# Tuning a two-helix minibinder against a Sulfobacillus DUF393 protein

The starting design was a 66-residue minibinder that laid two helices across a largely hydrophobic, helical face of its target, a DUF393 domain-containing protein from Sulfobacillus. All structures and binding outcomes here were computed by a prediction model, not measured.

Target sequence: MENDSSIVVFYDEDCPACQIAVKQWKGCDEDKQLTFTSCRMPQSQQIVGDKAVDEIHVVRQGTVYSGVAALLEIYRRLPRLRYILWILLVARALGLADPLYRWFAKNRMVLGQLVK

Starting binder: HEKEKKKKIIKKITKIAAAEVADEVADKIVKKLGKGKGGKKLKKKVKAEVAKVVAAIVTPILYQFL

This is the structural model for those sequences.
């Protein structure tokens, strides 16, 4: 199902915190705009590279988005989570989104263990 | 009881994230305002305010995930 809004989300299948986020996004993706694939699959690595495990990646119509930009693309398509989109936009305007994302990406494995 | 557990985890992660991100951001702000490592007192004030903002940003995001 490909249209102007559809995106492919590349995530770390071995990351428990990432799996939790994907589960929540799938539950809110009522228009089926998001396709999820593991960044660890060989075909994914041809598209987003072998460093895609370090941060989330999104591909929309051949354009690759990573980090905060990828999150914005995801939340633009989730009306039930629109408040998160606005929070992320404000955070980026304040210069806080990238440092915050880097902190969570750095600690994602430890955070996944804490929430288990 | 699962809701109470999630609230405690969210508060813990939020405090750590806010403190570390605010420290990094406060360093950058102080650098732009002075030569190199500006005053430690200014950094502490900036860090406290940025930490409040970061906590306000992080808390609702964590509730979406947890």
């Amino acid at each position: 199902m490909e249209n102007d809004s559809s995106i492919v989300v590349f995530y770390d299948e071995d990351c428990p915190a990432c799996q939790i986020a994907v589960k929540q996004w799938k539950g809110c993706d009522e228009d089926k705009q998001l396709t999820f694939t593991s960044c660890r699959m060989p075909q994914s690595q041809q598209i987003v590279g072998d460093k895609a495990v370090d941060e989330i990646h999104v591909v929309r119509q051949g354009t690759v988005y990573s980090g905060v930009a990828a999150l914005l693309e995801i939340y633009r398509r989730l009306p039930r989570l629109r408040y998160i989109l606005w929070i992320l936009l404000v955070a980026r305007a304040l210069g806080l989104a990238d440092p915050l994302y880097r902190w969570f990406a750095k600690n994602r494995m430890v955070l996944g263990q804490l929430v288990k | 009881h699962e809701k109470e557990k999630k609230k405690k985890i969210i508060k813990k992660i939020t405090k750590i994230a806010a403190a570390e991100v605010a420290d990094e951001v406060a360093d950058k702000i102080v650098k732009k305002l002075g030569k190199g490592k500006g005053g430690k007192k200014l950094k502490k004030k900036v860090k406290a305010e940025v930490a409040k903002v970061v906590a306000a940003i992080v808390t609702p995001i964590l509730y979406q995930f947890l």

The binder's first helix ran along the target's Pro99, Trp103 and Phe104, with a salt bridge to Arg102. Its second helix covered the target's Ile84, Ile87, Leu96 and Leu100 and reached Tyr75. Mutations were always in the binder, and each round built on the best design so far.

1. The first round combined Glu20Ile, Val21Pro and Leu62Ala. Glu20 had hydrogen-bonded to the target's Trp103, Val21 had rested against Pro99, Leu100 and Trp103, and Leu62 against Phe104. Predicted binding was sharply reduced, and no reliable pose emerged. Proline probably disrupted the helix, though isoleucine also gave up a hydrogen-bonding group and alanine offered less hydrophobic surface.

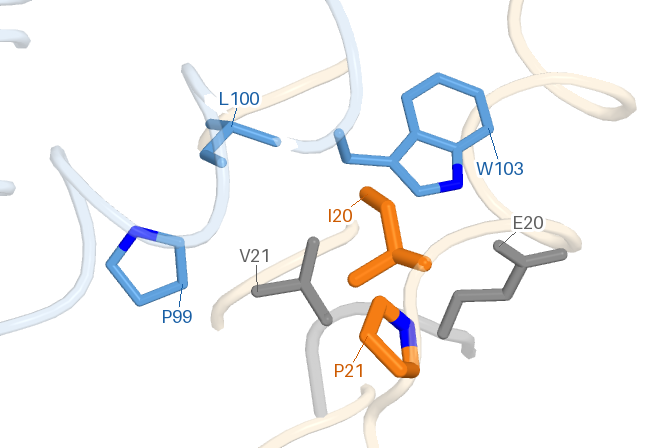
Val21Pro and Glu20Ile overlaid on the earlier pose near target Pro99, Leu100 and Trp103, with old side chains gray, new ones orange and target residues blue. The close-ups each come from a single predicted structure, whose polar contacts are dashed; the description keeps to bonds found in a majority of the models.

2. Ile13Lys, Glu24His and Leu66Gln came next. Ile13 had touched the target's Trp103, Phe104 and Leu111, Glu24 had paired with Arg102, and Leu66 had met Val115. The calculation strongly disfavored this variant and could not place it confidently. A charge against hydrophobic residues was a plausible cause, as was removing the acidic partner of Arg102.

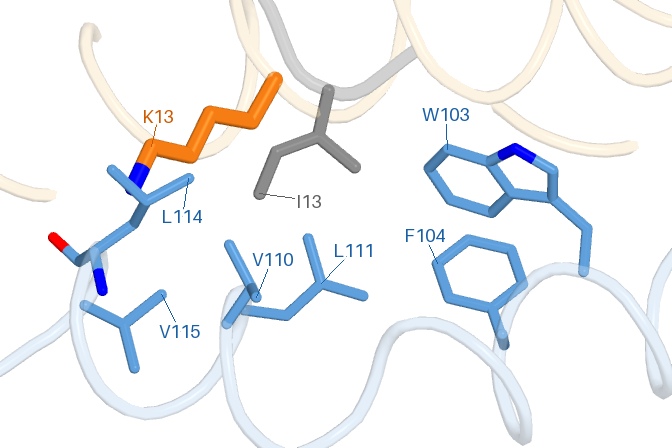
Ile13Lys overlaid on the earlier pose near target Trp103, Phe104 and Leu111.

3. Val46Ile changed a residue without lasting target contact, while Gln64His replaced one that hydrogen-bonded to the target's Tyr75 and touched Leu81 and Ile84. Predicted binding was essentially unchanged. His64 kept Leu81 and Ile84 and traded Tyr75 for a backbone hydrogen bond with target Gln24, perhaps an even exchange. Binder Ile57 slipped off Leu96.

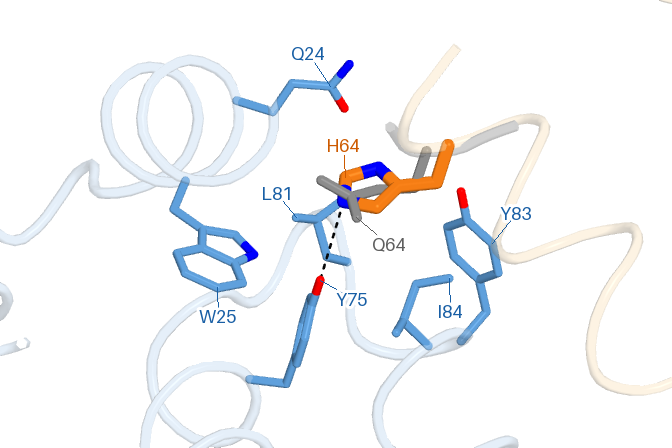
Gln64His near target Gln24, Tyr75, Leu81 and Ile84.

4. Val21Leu, Glu24Ala and Leu66Met altered the residues facing the target's Pro99/Leu100/Trp103 patch, Arg102 and Val115, respectively. The variant was predicted to bind worse. Leu21 no longer reached Trp103, and neither Ala24 nor Met66 held a steady contact. The missing salt bridge or looser packing could explain the decline.

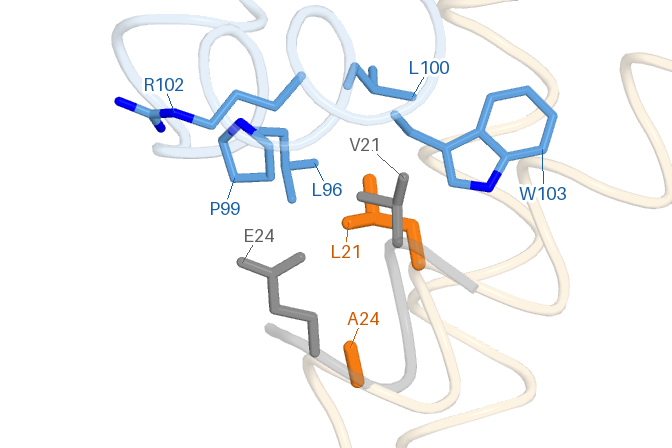
Val21Leu and Glu24Ala near target Pro99, Leu100, Arg102 and Trp103.

5. Val21Tyr and Glu24Asn revisited two of those sites, alongside Ile57Phe, where isoleucine had nestled against the target's Ile87, Ala91 and Leu96. Together they were predicted to destabilize the complex severely, leaving no trustworthy pose. The aromatic rings may have been too bulky, and asparagine could not form a salt bridge.

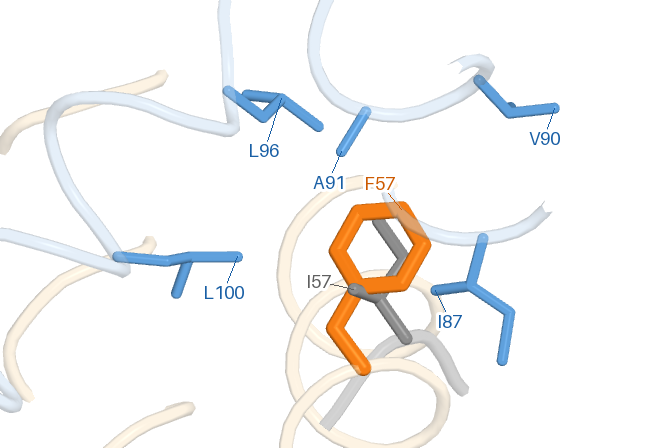
Ile57Phe near target Ile87, Ala91 and Leu96.

6. This round tried Ile16Val, Val21Asp and Ile61Lys. Ile16 and Val21 had both leaned on the target's Trp103, and Ile61 on Ile84 and Ile87. The set was predicted to be highly deleterious, and the binding mode was uncertain. Burying charges against hydrophobic surface, at the cost of their surrounding water, was the likeliest problem.

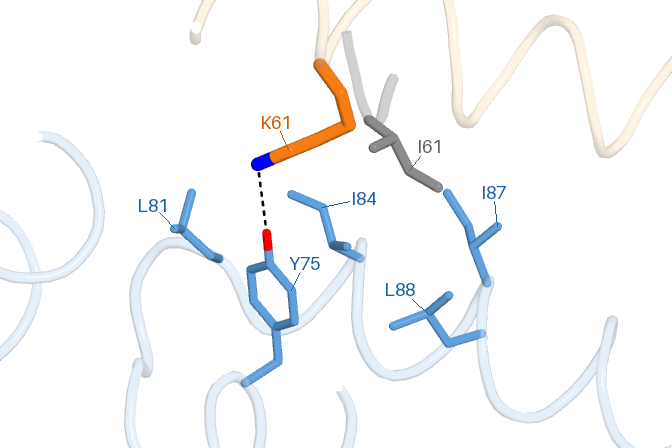
Ile61Lys near target Ile84 and Ile87.

7. Gly36Asn and Gly38Asn in the connecting loop were joined by Lys45Glu in the second helix. None of these positions had steadily touched the target. The mutations were predicted to be neutral. The new residues also stayed clear, which probably explained why even a charge reversal was tolerated.

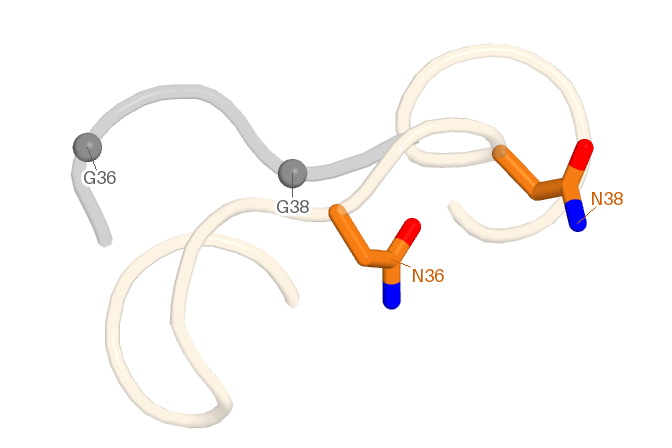
Gly36Asn and Gly38Asn, with the old binder overlaid on the new pose.

8. Ile16Met, Gln64His and Phe65Leu followed. Ile16 had contacted the target's Trp103, Gln64 its Tyr75, Leu81 and Ile84, and Phe65 its Ala21. The variant was predicted to bind better and became the best design so far. All those partners were retained, and this time His64 hydrogen-bonded to Tyr75. Flexible methionine or smaller leucine may have fitted more comfortably, but the contacts did not single out a cause.

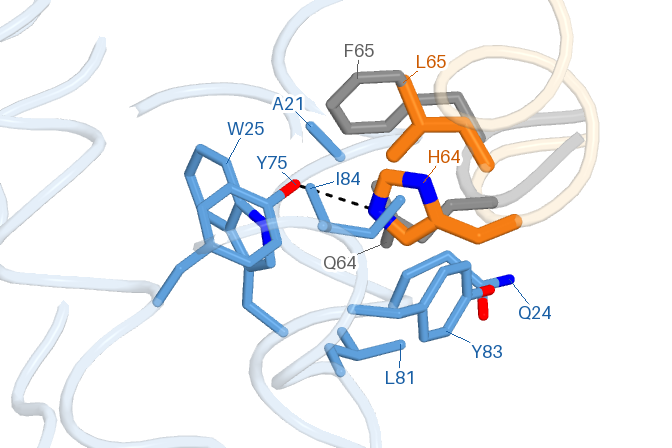
Gln64His and Phe65Leu near target Ala21, Tyr75, Leu81 and Ile84.

9. Ile13Val, Glu20Val and His64Val put valine at the site beside the target's Phe104 and Leu111 and at those hydrogen-bonding to Trp103 and Tyr75. Predicted binding fell steeply. Val13 kept its partners, but both hydrogen bonds vanished, although Val64 gained a backbone bond with target Gln24. Binder Val21, Ile61 and Leu62 also lost packing, suggesting that the shorter, nonpolar replacements loosened the wider interface.

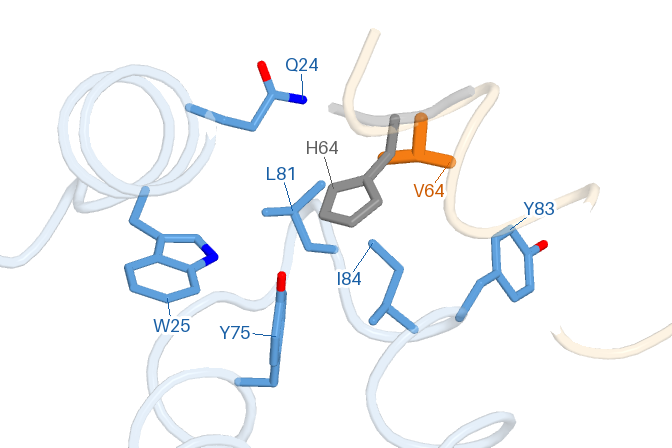
His64Val near target Gln24, Tyr75, Leu81 and Ile84.

10. Val50Leu enlarged a residue that only grazed the target's Leu96, and Ala56Leu one with no regular contact. The calculation showed no real preference. Leu50 still just brushed Leu96 and Leu56 found no partner, while binder Val53 and Ile57 lost touch with Leu96. Extra bulk at this edge apparently bought nothing.

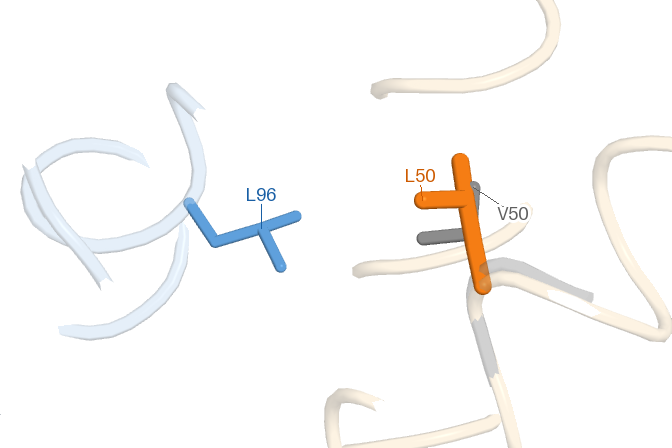
Val50Leu beside target Leu96.

11. Glu20Asp shortened the acid that hydrogen-bonded to the target's Trp103, and Ala56Leu again changed a noncontacting position. The pair was predicted to be neutral. Asp20 preserved both the bond and the packing, suggesting that either carboxylate could serve the tryptophan.

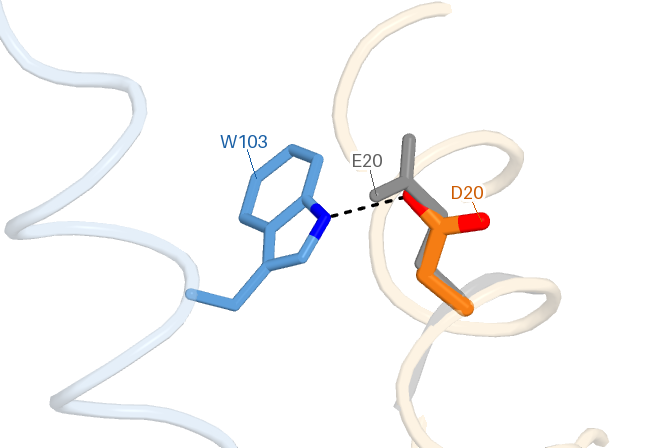
Glu20Asp beside target Trp103.

12. Glu20Asp was then paired with Val50Leu, at the positions facing the target's Trp103 and skimming Leu96. Predicted binding stayed about level. Asp20 again held its hydrogen bond and Leu50 remained marginal, consistent with both being tolerated. Neither was carried forward.

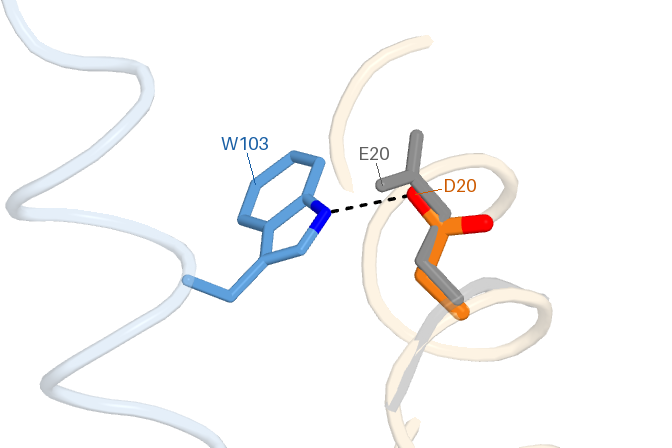
Glu20Asp with target Trp103.

13. Ala17Val, Lys28Asp and Pro60Leu came together. Ala17 had sat against the target's Trp103 and Phe104, Lys28 near the like-charged Arg102, and Pro60 against Ile87. The variant was predicted to bind far worse. Val17 and Leu60 kept their partners, but Asp28 made no salt bridge. Binder His64 gained a hydrogen bond to Tyr83, while Val54 and Val58 left Leu100 and Ile57 left Leu96. Added bulk at 17 or 60 may have levered the second helix out of position.

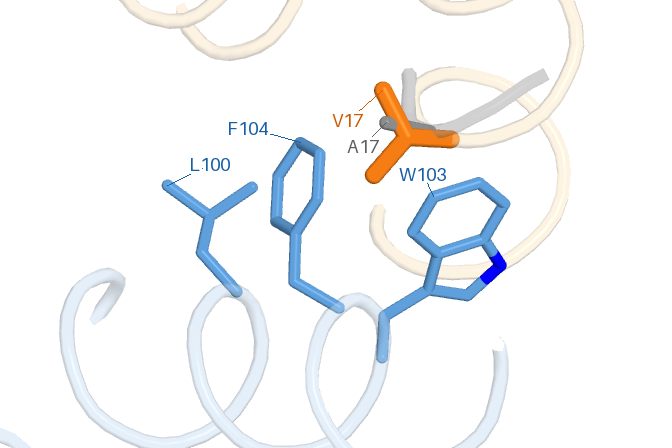
Ala17Val near target Leu100, Trp103 and Phe104.

14. His1Ser and Ile10Val changed residues without stable target contacts, and Val54Ile one that touched the target's Leu96 and Leu100. Predicted binding was improved, making this the best design so far. Ile54 kept only Leu100, and binder Ile13 lost Trp103. A snugger fit against Leu100 was possible, but the contacts offered no clear explanation.

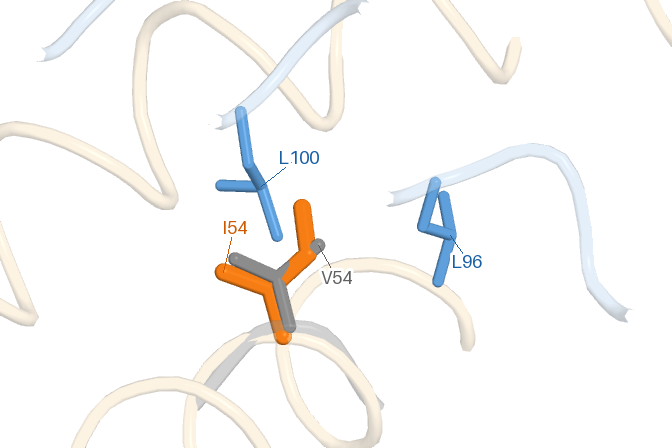
Val54Ile near target Leu96 and Leu100.

15. Lys3His and Tyr63Trp both replaced residues with no persistent hold on the target. The calculation favored the pair, and both were carried forward. Neither new residue made a steady contact, so any benefit was presumably indirect, perhaps through the binder's own fold.

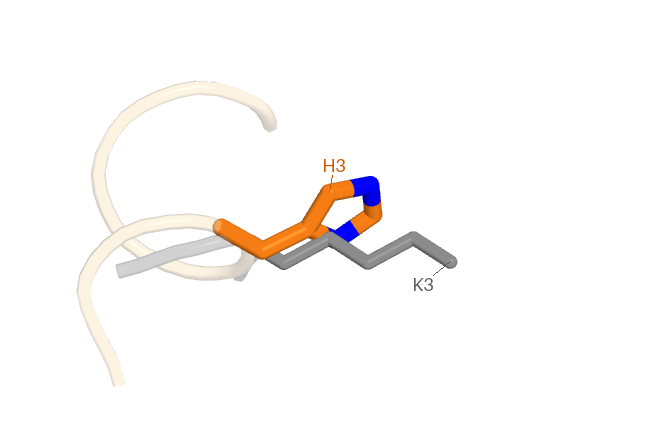
Lys3His in the binder, with no target residue close enough to draw.

16. Met16Thr, Val21Leu and Leu65Ile were tried together. By now Met16 touched the target's Trp103 and Leu114, Val21 its Pro99, Leu100 and Trp103, and Leu65 its Ala21 and Gln24. They were predicted to destabilize the complex greatly. Thr16 lost Leu114, Leu21 lost Pro99, and Ile65 exchanged target Gln24 for Ile20. The salt bridge from binder Glu24 to Arg102 also broke. As in round 4, leucine at 21 may have shifted the first helix, though its effect was never isolated.

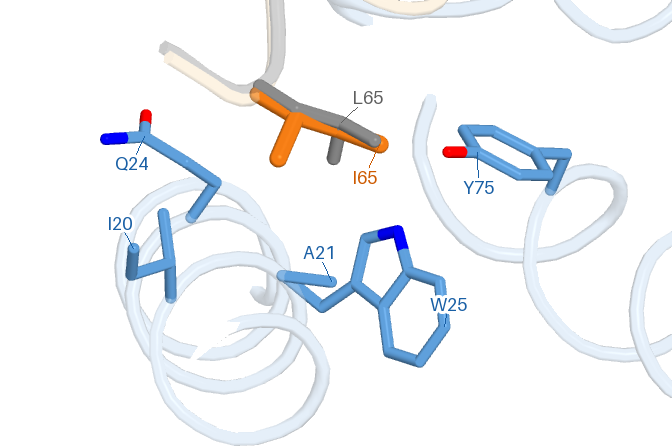
Leu65Ile near target Ile20, Ala21 and Gln24.

The best design overall came from round 15 and was predicted to bind far better than the start, with a confidently modelled interface. It carried His1Ser, Lys3His, Ile10Val, Ile16Met, Val54Ile, Tyr63Trp, Gln64His and Phe65Leu.

Final binder: SEHEKKKKIVKKITKMAAAEVADEVADKIVKKLGKGKGGKKLKKKVKAEVAKVIAAIVTPILWHLL

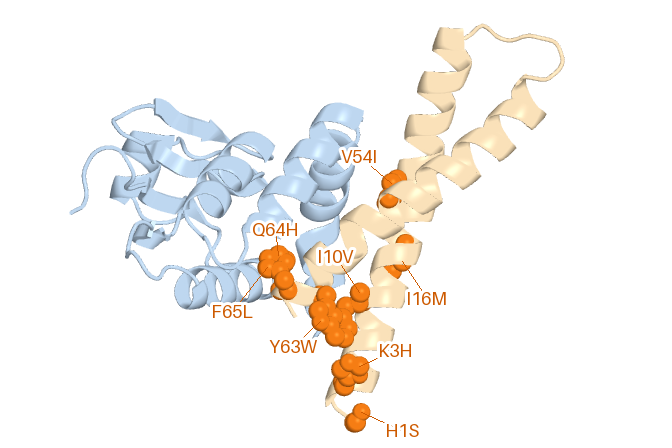
The final complex, with the target pale blue, the binder pale orange and side chains that differ from the start as orange spheres.

For this target, the predictions favored closely fitted hydrophobic side chains with a few polar anchors. On the binder's first helix, that meant Ile13, Met16, small Ala17 and compact Val21 around the target's Trp103 and Phe104. On the second, aliphatic residues at 54, 57, 58, 61 and 62 covered the target's Ile84, Ile87, Leu96, Leu100 and Phe104, with Leu65 and Leu66 reaching Ala21 and Val115. The preferred anchors were Glu or Asp at binder position 20 for Trp103, Glu at 24 for Arg102, and His or Gln at 64 for Tyr75.

The calculations disfavored variants that put charges at binder positions 13, 21 or 61, added bulk at 17, 57 or 60, replaced Val21 or removed the anchors. Because mutations came in groups, these remained inferences about individual sites, but together they argued for conservative changes that preserve the packing.